# An antibody interface with Streptomyces SpdB2

The surface that this antibody Fv covers on the Streptomyces protein SpdB2 consists of a short strand, the proline-rich loop that follows it, and one face of a nearby helix.

Target sequence: MADLTPTPASPGVHVSKPSPYRPATASYACGCGKTRQAQGDDQARELVAAWTDHRSACSGRKESA

Starting antibody: VH: EVKLVESGGGLVKPGGSLKLSCAASGFPFEHYTMSWIRQTPEKRLEWVATIDPFFDLKYYPDSVKGRFTISKDNARNTLYLQMSSLRSGDTALYYCTRWDVSKGVFDVWGQGTTVTVSS VL: DVLMTQTPLSLPVSLGDQASISCRSSQSLLLGDGFDALEWYLQKPGQSPKLLIYKASNRASGVPDRFSGSGSGTDFTLKISRVEAEDLGVYYCFQGYDSPYTFGSGTKLEIK

Computed backbone of the complex, before any changes:
């Protein structure tokens, strides 16, 4: 199965929860180079919210300075 | 009283489509994991689909993936199963179930609705 | 896929007997919190399946204490200490550990 983990070259957010019994995992990556990973249902929800905030404030371009 | 009532079953030709409904009452529907389980004529139980309130994630076995879609309408407390490209192997009694993760179970089942796929 | 193997497929008993049903999974069902994602269901004739045991050993609400579940990892057992007529039907084990979630083939508990 293909790895759906985002990278700065393929930016976005990915959430996985293998079953209701097991904790979720999530990750995001932005073209600016920022990445973040989370494990746990609450932590994954927070990561998705953080991605939303980051994307609204960030150009998605790598900062050179 | 917690209650699940399925509907929408019937006789369909191979390649056909049906949409099953499950009317839920007596619990906060939007907060529960919901599933469809089917029972074949040979009495085997097969999991068909699950929708988890965690980002409305949807899960399917390979046997139905790409052909079936689980969905829900929280305003109407209704779970759906859209079935397409039906095959004779999809003939079964389809149960709507509630999956309570705190108890780890399909703790509430409906009476089922029969789908028959036949030429 | 996680394969669930039940034995026996048919279990004839006399009322009052102890009954024992085995379920084996092709991989461990052990969760990170120390419980197993393993359930037992009973389907009585003409009825929908009903939950008996969850997380391998916890009885669901209203289930008599003559039912007990045991085991961990890949090997699980359901025991009925004293079979009553209302216990007759087909017993299924189920794993909710990983998709696709799968049932055992069933064990029919019947009067000999």
């Amino acid at each position: 199965m293909a790895d759906l983990t985002p990278t700065p070259a393929s930016p976005g957010v990915h959430v996985s929860k293998p079953s209701p019994y097991r904790p979720a995992t999530a990750s995001y990556a932005c073209g600016c180079g920022k990445t973040r990973q989370a494990q746990g249902d609450d932590q994954a929800r927070e990561l998705v919210a953080a991605w939303t905030d980051h994307r609204s404030a960030c150009s998605g371009r790598k900062e050179s300075a | 009283e917690v209650k699940l009532v399925e509907s929408g079953g019937g006789l369909v030709k191979p390649g056909g489509s049906l949409k099953l409904s499950c009317a839920a009452s007596g619990f906060p529907f939007e907060h529960y994991t919901m599933s469809w389980i089917r029972q074949t004529p040979e009495k085997r139980l097969e999991w068909v689909a699950t929708i988890d309130p965690f980002f409305d994630l949807k899960y399917y076995p390979d046997s139905v993936k790409g052909r079936f879609t689980i969905s829900k309408d929280n305003a109407r407390n209704t779970l759906y199963l859209q079935m397409s490209s039906l095959r004779s192997g999809d003939t079964a009694l389809y149960y709507c179930t509630r999956w309570d993760v705190s108890k780890g179970v399909f703790d509430v089942w409906g009476q089922g609705t029969t789908v028959t796929v036949s030429s | 896929d996680v394969l669930m193997t039940q034995t026996p497929l048919s279990l004839p008993v006399s009322l009052g007997d102890q009954a024992s049903i085995s379920c084996r999974s092709s991989q461990s069902l052990l969760l990170g919190d120390g419980f197993d994602a393993l359930e037992w269901y009973l389907q009585k004739p003409g009825q929908s399946p009903k939950l008996l045991i969850y997380k391998a050993s916890n009885r669901a609400s209203g289930v008599p204490d003559r039912f007990s579940g045991s085991g961990s990892g890949t090997d699980f057992t359901l025991k009925i200490s004293r079979v009553e007529a209302e216990d007759l039907g087909v017993y299924y084990c189920f794993q909710g550990y990983d998709s696709p979630y799968t049932f055992g083939s069933g064990t029919k508990l019947e009067i000999k």

All structures and outcomes here come from computer prediction, and none from experiment. Each mutant is built on and compared with the parent sequence, the best design so far. Numbering is sequential along each chain, and residues without a heavy-chain or light-chain label belong to the target.

## The target loop and neighbouring helix

Heavy-chain p.Val101Tyr replaces a CDR-H3 valine that rests against Pro20. The mutant ranks worse. Its position on the target is uncertain, so new contacts cannot be read, but the ring may be too bulky here.

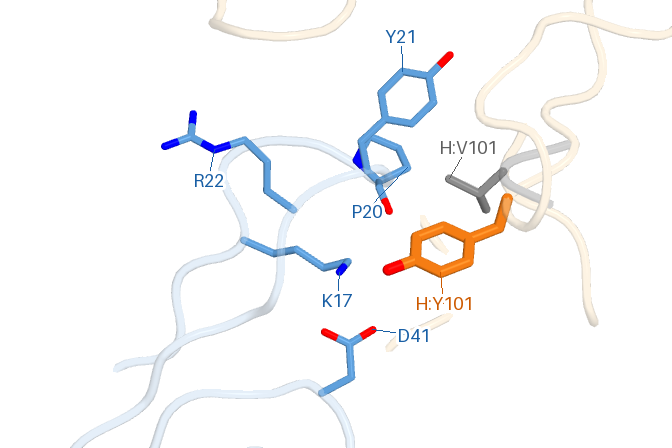
Heavy-chain p.Val101Tyr is overlaid on the parent pose near Pro20 and Tyr21, with the old side chain gray, the new one orange and target residues blue. Each close-up shows one of several predicted models, with close polar atoms joined by dashes; the text goes by what most predictions agree on, which may be fewer bonds.

Heavy-chain p.Val105Arg + light-chain p.Ser99Leu alters residues that graze Tyr21 and Pro18, respectively. The ranking is about the same, and the parent sequence stays. The new leucine meets Pro18 and heavy-chain Leu57 reaches the strand, but light-chain Asp98 loses its salt bridge to Arg22. Gains and losses may cancel.

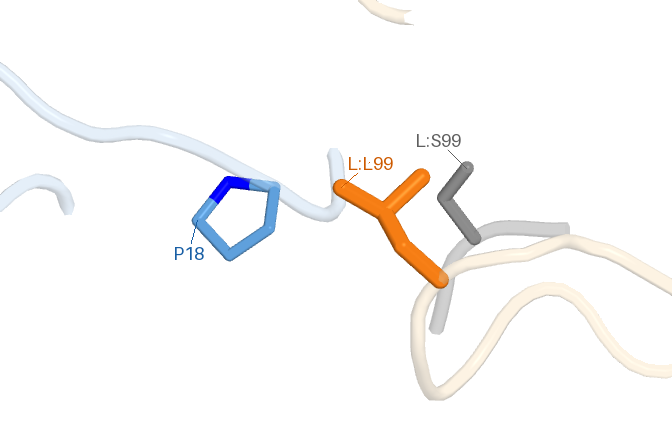
Light-chain p.Ser99Leu is shown beside Pro18.

Heavy-chain p.Phe55Gly removes a CDR-H2 ring that lies against Val15, Arg45 and Val48. The result is a poorer predicted binder, with no reliable placement. Glycine presumably leaves the nonpolar patch between strand and helix uncovered.

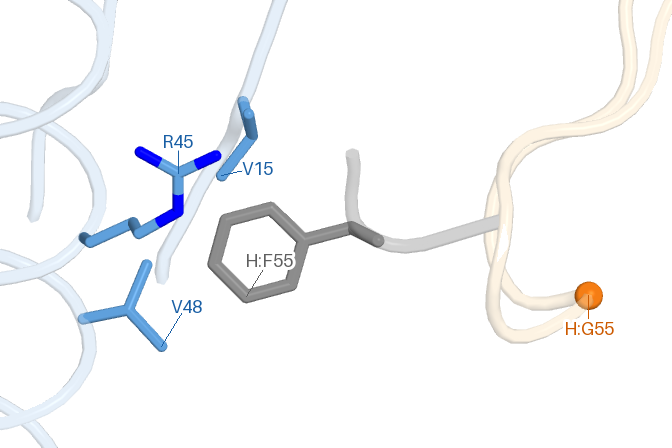
Heavy-chain p.Phe55Gly is overlaid on the parent pose with Val15, Arg45 and Val48.

In heavy-chain p.Leu57Asp + light-chain p.Ser99Met, the original leucine only brushes Lys17, and the serine Pro18. This mutant ranks worse. The model gives no dependable complex, and those faint contacts do not explain the decline.

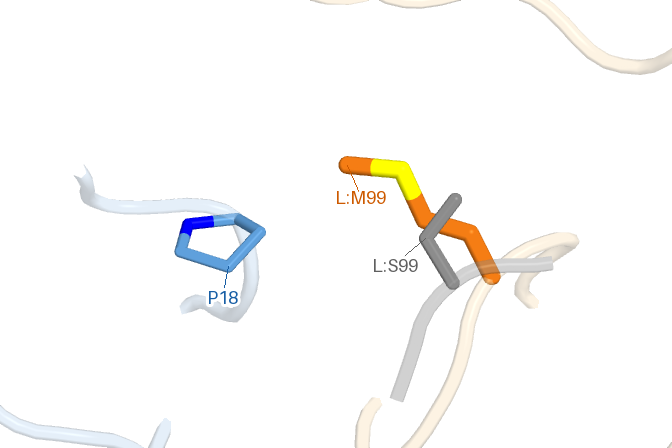
Light-chain p.Ser99Met appears next to Pro18.

Heavy-chain p.Phe54Lys + light-chain p.Tyr101Arg replaces two aromatic residues. The phenylalanine touches Val15, Lys17, Ala24 and the helix at Asp41, Ala44 and Arg45; the tyrosine touches Ser19 and hydrogen-bonds to the Pro18 backbone. Together the changes make a poorer predicted binder whose pose is unresolved. Added positive charge may be unwelcome near Lys17 and Arg45, though neither change can be singled out.

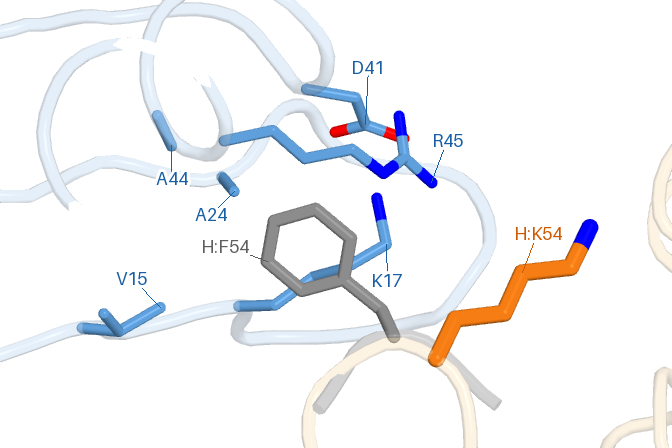
Heavy-chain p.Phe54Lys is overlaid on the parent pose near Lys17, Asp41 and Arg45.

## The loop from Lys17 to Arg22

Heavy-chain p.Asp52Phe + p.Gly104Gln changes an aspartate at the fringe of Lys17 and Pro20, and a glycine whose backbone hydrogen-bonds to Tyr21. The mutant ranks about level and is not kept. The phenylalanine covers Lys17, Ser19 and Pro20, while the glutamine retains the backbone bond and leans on Tyr21. Extra contact evidently need not improve a prediction.

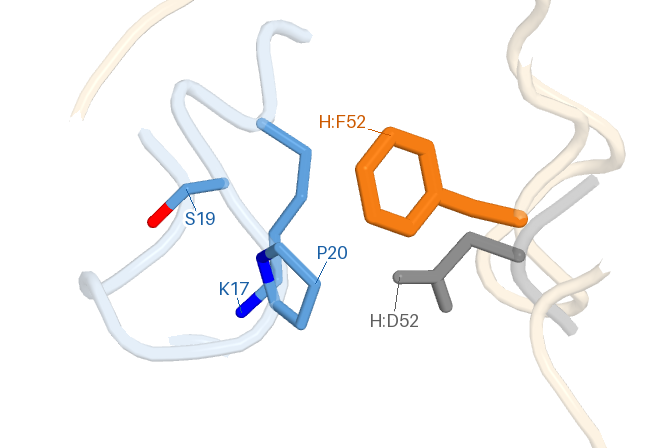
Heavy-chain p.Asp52Phe is drawn with Lys17, Ser19 and Pro20.

Light-chain p.Leu31Ile reshapes a CDR-L1 side chain that touches Tyr21 and Arg22. The ranking hardly moves, so leucine stays. Isoleucine touches only Tyr21, which light-chain Phe35 now also meets. A similarly sized aliphatic residue seems to be tolerated.

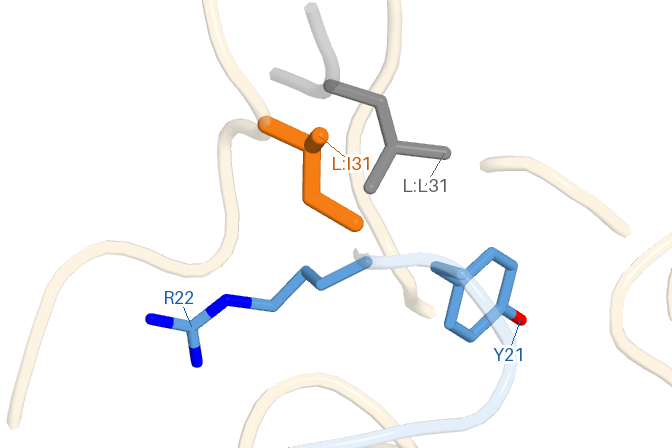
Light-chain p.Leu31Ile is shown with Tyr21 and Arg22.

Light-chain p.Tyr97Trp + p.Ser99Gln lies in CDR-L3, where the tyrosine rests on Arg22 and makes a backbone hydrogen bond to it, and the serine grazes Pro18. This mutant ranks better and becomes the parent sequence. Tryptophan preserves both Arg22 interactions, and glutamine adds hydrogen bonds to the backbone of Lys17 and Pro18. The amide's longer reach is a plausible cause, although the larger ring may also contribute.

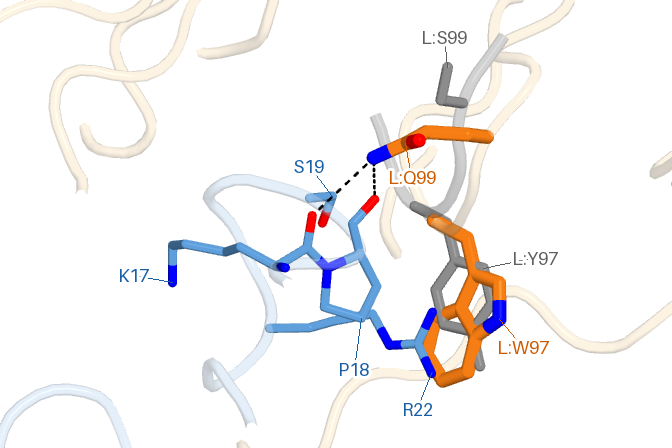
Light-chain p.Tyr97Trp + p.Ser99Gln appears with Lys17, Pro18, Ser19 and Arg22.

Light-chain p.Leu31Phe puts a ring in place of the leucine beside Tyr21 and Arg22. It yields a far poorer predicted binder that cannot be placed with confidence. Since isoleucine is tolerated, the likely difficulty is the ring's size and shape.

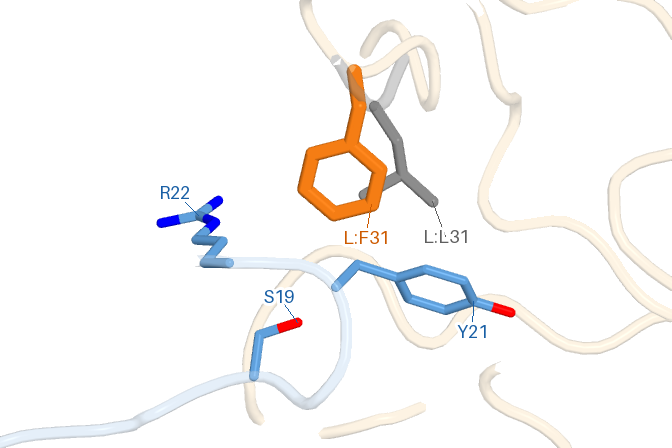
Light-chain p.Leu31Phe is drawn with Ser19, Tyr21 and Arg22.

Heavy-chain p.Val101Gly + light-chain p.Asp33Glu + light-chain p.Ala37Pro affects a valine touching Pro20 and Tyr21, an aspartate without lasting target contact, and an alanine against Tyr21. The combination ranks worse. Proline still meets Tyr21, but neither glycine nor glutamate steadily engages the target. Light-chain Lys55 also loses its packing with Tyr21, as does light-chain Trp97 with Arg22. Looser enclosure of this stretch may outweigh the contacts gained elsewhere.

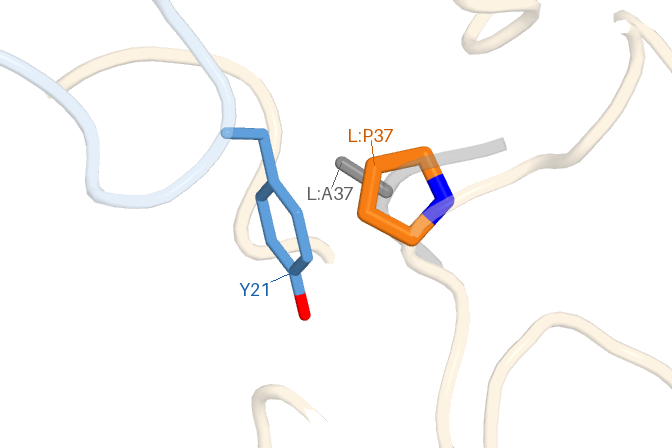
Light-chain p.Ala37Pro is shown beside Tyr21.

## Aromatic contacts with the helix and loop

Heavy-chain p.Phe54Asn exchanges the ring spanning Val15, Lys17, Ala24 and the helix for a small amide. The mutant is a poorer predicted binder. Asparagine merely skims Arg45, although heavy-chain Phe55 picks up Ala44. A polar group probably suits this partly nonpolar surface less well.

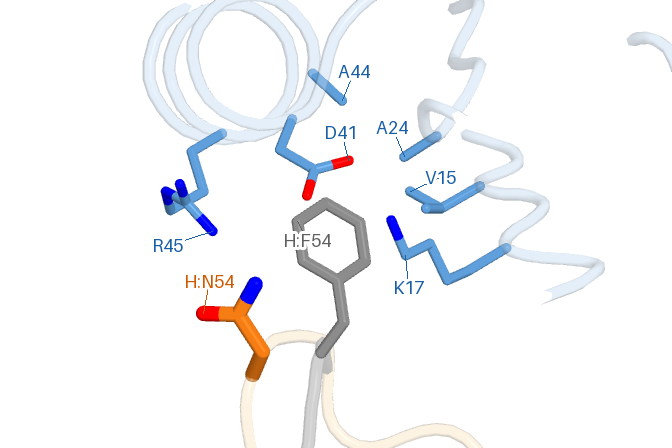
Heavy-chain p.Phe54Asn appears with Val15, Ala24, Ala44 and Arg45.

Heavy-chain p.Trp99Lys + light-chain p.Tyr101Arg removes the tryptophan against Pro20 and the tyrosine that engages Pro18 and Ser19. This pair ranks far worse, and no trustworthy pose emerges. Aromatic faces pair well with proline rings, a fit that flexible, charged side chains are unlikely to reproduce.

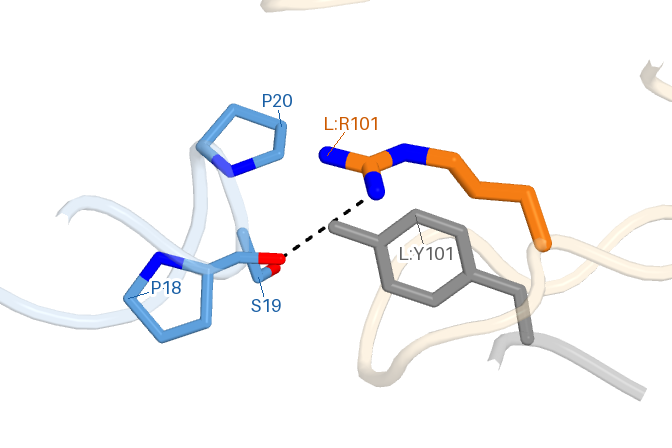
Light-chain p.Tyr101Arg is drawn with Pro18, Ser19 and Pro20.

In heavy-chain p.Tyr59Gln + heavy-chain p.Val101Asn + light-chain p.Leu31Trp, the original tyrosine hydrogen-bonds to the Lys17 backbone, the valine touches Pro20 and Tyr21, and the leucine touches Tyr21 and Arg22. A far poorer predicted binder results, with uncertain geometry. Crowding at light-chain position 31 would agree with the phenylalanine mutant, but all three changes may matter.

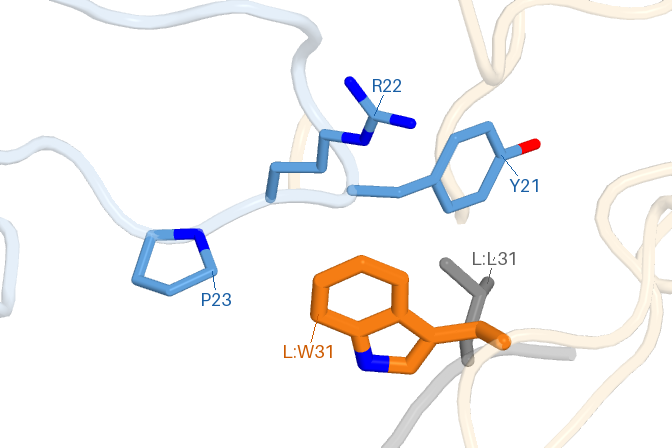
Light-chain p.Leu31Trp is shown with Tyr21, Arg22 and Pro23.

## Around Ser19 and Pro20

Heavy-chain p.Thr33Val + heavy-chain p.Asp52Phe + light-chain p.Gly96Leu replaces a threonine against Pro20, the aspartate that brushes Lys17 and Pro20, and a glycine whose backbone hydrogen-bonds to Ser19. The mutant ranks better, and all three changes enter the parent sequence. Valine has no persistent contact, but phenylalanine covers Lys17, Ser19 and Pro20, and leucine keeps the backbone bond while reaching Tyr21. Fuller nonpolar packing around the loop may explain the gain. The same phenylalanine brings no improvement in its earlier pairing, so it cannot take sole credit.

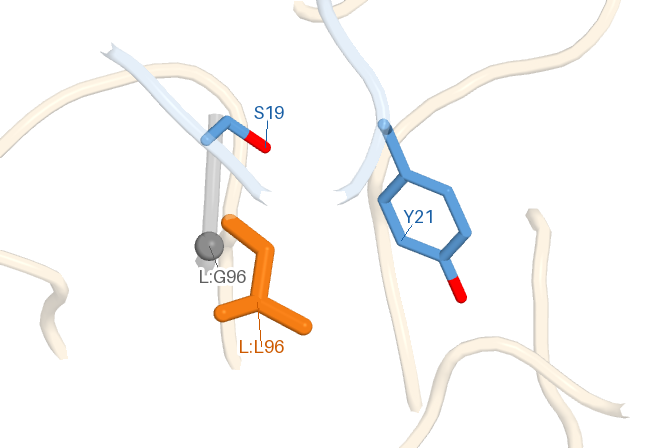
Light-chain p.Gly96Leu appears with Ser19 and Tyr21.

Heavy-chain p.Tyr59Asp + light-chain p.Tyr101Gln exchanges two tyrosines that hydrogen-bond to the backbone at Lys17 and Pro18 and lie against Lys17 and Ser19, respectively. The mutant ranks far worse and lacks a well-defined pose. The shorter side chains probably cannot supply both the reach and the packing of tyrosine.

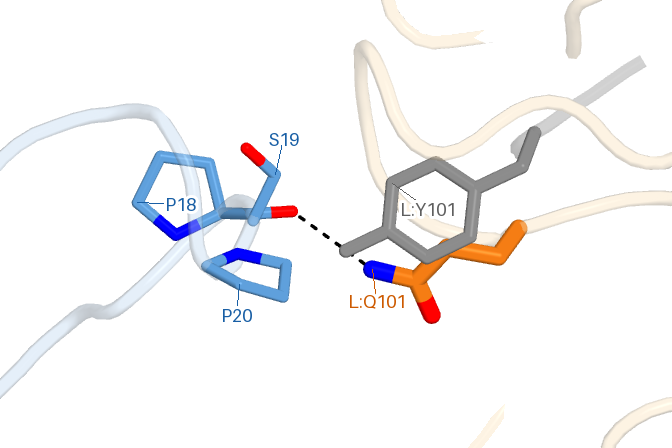
Light-chain p.Tyr101Gln is drawn with Pro18, Ser19 and Pro20.

## The helix face and Tyr21

Heavy-chain p.Phe54Leu replaces the ring that now touches Val15, Ala24, Asp41, Ala44 and Arg45. This is a better predicted binder and becomes the parent sequence. Leucine touches only Arg45, and heavy-chain Leu57 loses its contact with Lys17, so the contacts do not explain the gain. Comparison with asparagine suggests that the position favors a hydrophobic residue but needs no ring.

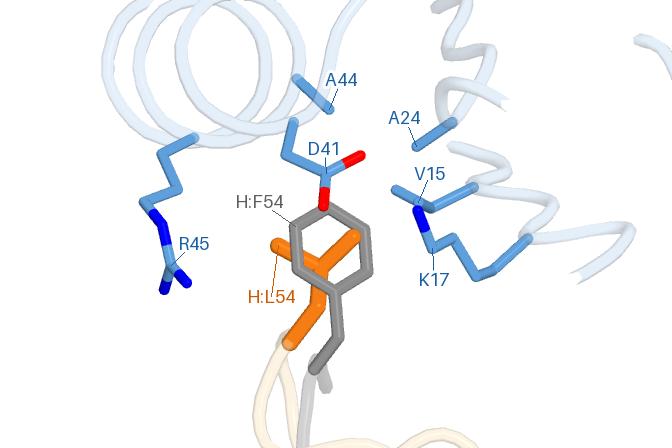
Heavy-chain p.Phe54Leu is shown with Val15, Asp41, Ala44 and Arg45.

Heavy-chain p.Gly104Leu adds a side chain to the glycine whose backbone hydrogen-bonds to Tyr21. The ranking is essentially unchanged, and glycine is retained. Leucine makes no consistent target contact, suggesting that this bond is dispensable here.

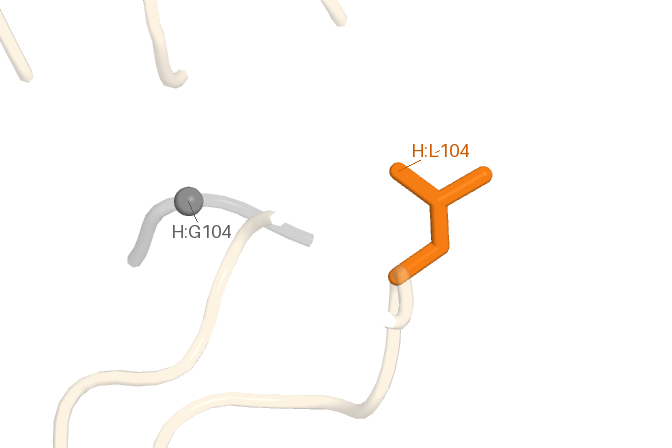
Heavy-chain p.Gly104Leu is shown with the parent overlaid on the mutant pose and no target residue close enough to draw.

## The complete interface

The best design carries heavy-chain p.Thr33Val + p.Asp52Phe + p.Phe54Leu and light-chain p.Gly96Leu + p.Tyr97Trp + p.Ser99Gln. It ranks far better than the starting antibody, and its interface is predicted with confidence.

Final antibody: VH: EVKLVESGGGLVKPGGSLKLSCAASGFPFEHYVMSWIRQTPEKRLEWVATIFPLFDLKYYPDSVKGRFTISKDNARNTLYLQMSSLRSGDTALYYCTRWDVSKGVFDVWGQGTTVTVSS VL: DVLMTQTPLSLPVSLGDQASISCRSSQSLLLGDGFDALEWYLQKPGQSPKLLIYKASNRASGVPDRFSGSGSGTDFTLKISRVEAEDLGVYYCFQLWDQPYTFGSGTKLEIK

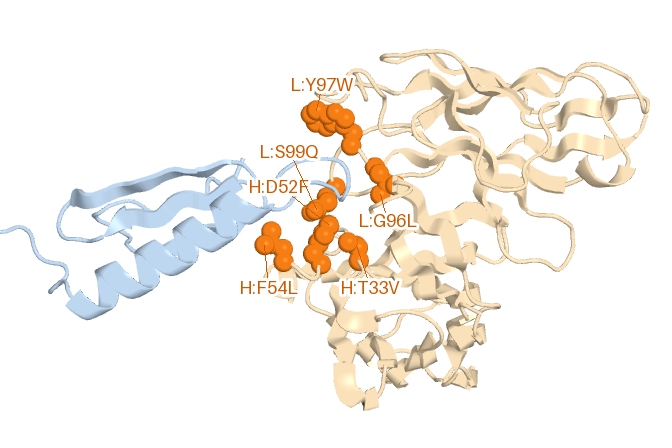
The final complex shows the target in pale blue, the antibody in pale orange and side chains that differ from the start as orange spheres.

Along the target loop, the predictions favor nonpolar packing combined with hydrogen bonds to the backbone. Heavy-chain Phe52 and Trp99 and light-chain Leu96 surround Pro20, while the long polar side chains of heavy-chain Tyr59 and light-chain Gln99 and Tyr101 reach the backbone of Lys17 and Pro18. Light-chain Trp97 lies against Arg22, and light-chain Glu39, which is never varied, hydrogen-bonds to Tyr21. Much of this picture rests on combined changes, so individual contributions remain uncertain.

Single changes give firmer guidance. The predictions favor a medium-sized aliphatic residue at light-chain position 31, valine over tyrosine at heavy-chain position 101, and hydrophobic heavy-chain Leu54 and Phe55 against the helix. They disfavor rings at light-chain position 31, glycine or polar residues in that helix-facing pair, and combinations that trade the loop-contacting aromatics for charged or shorter polar side chains.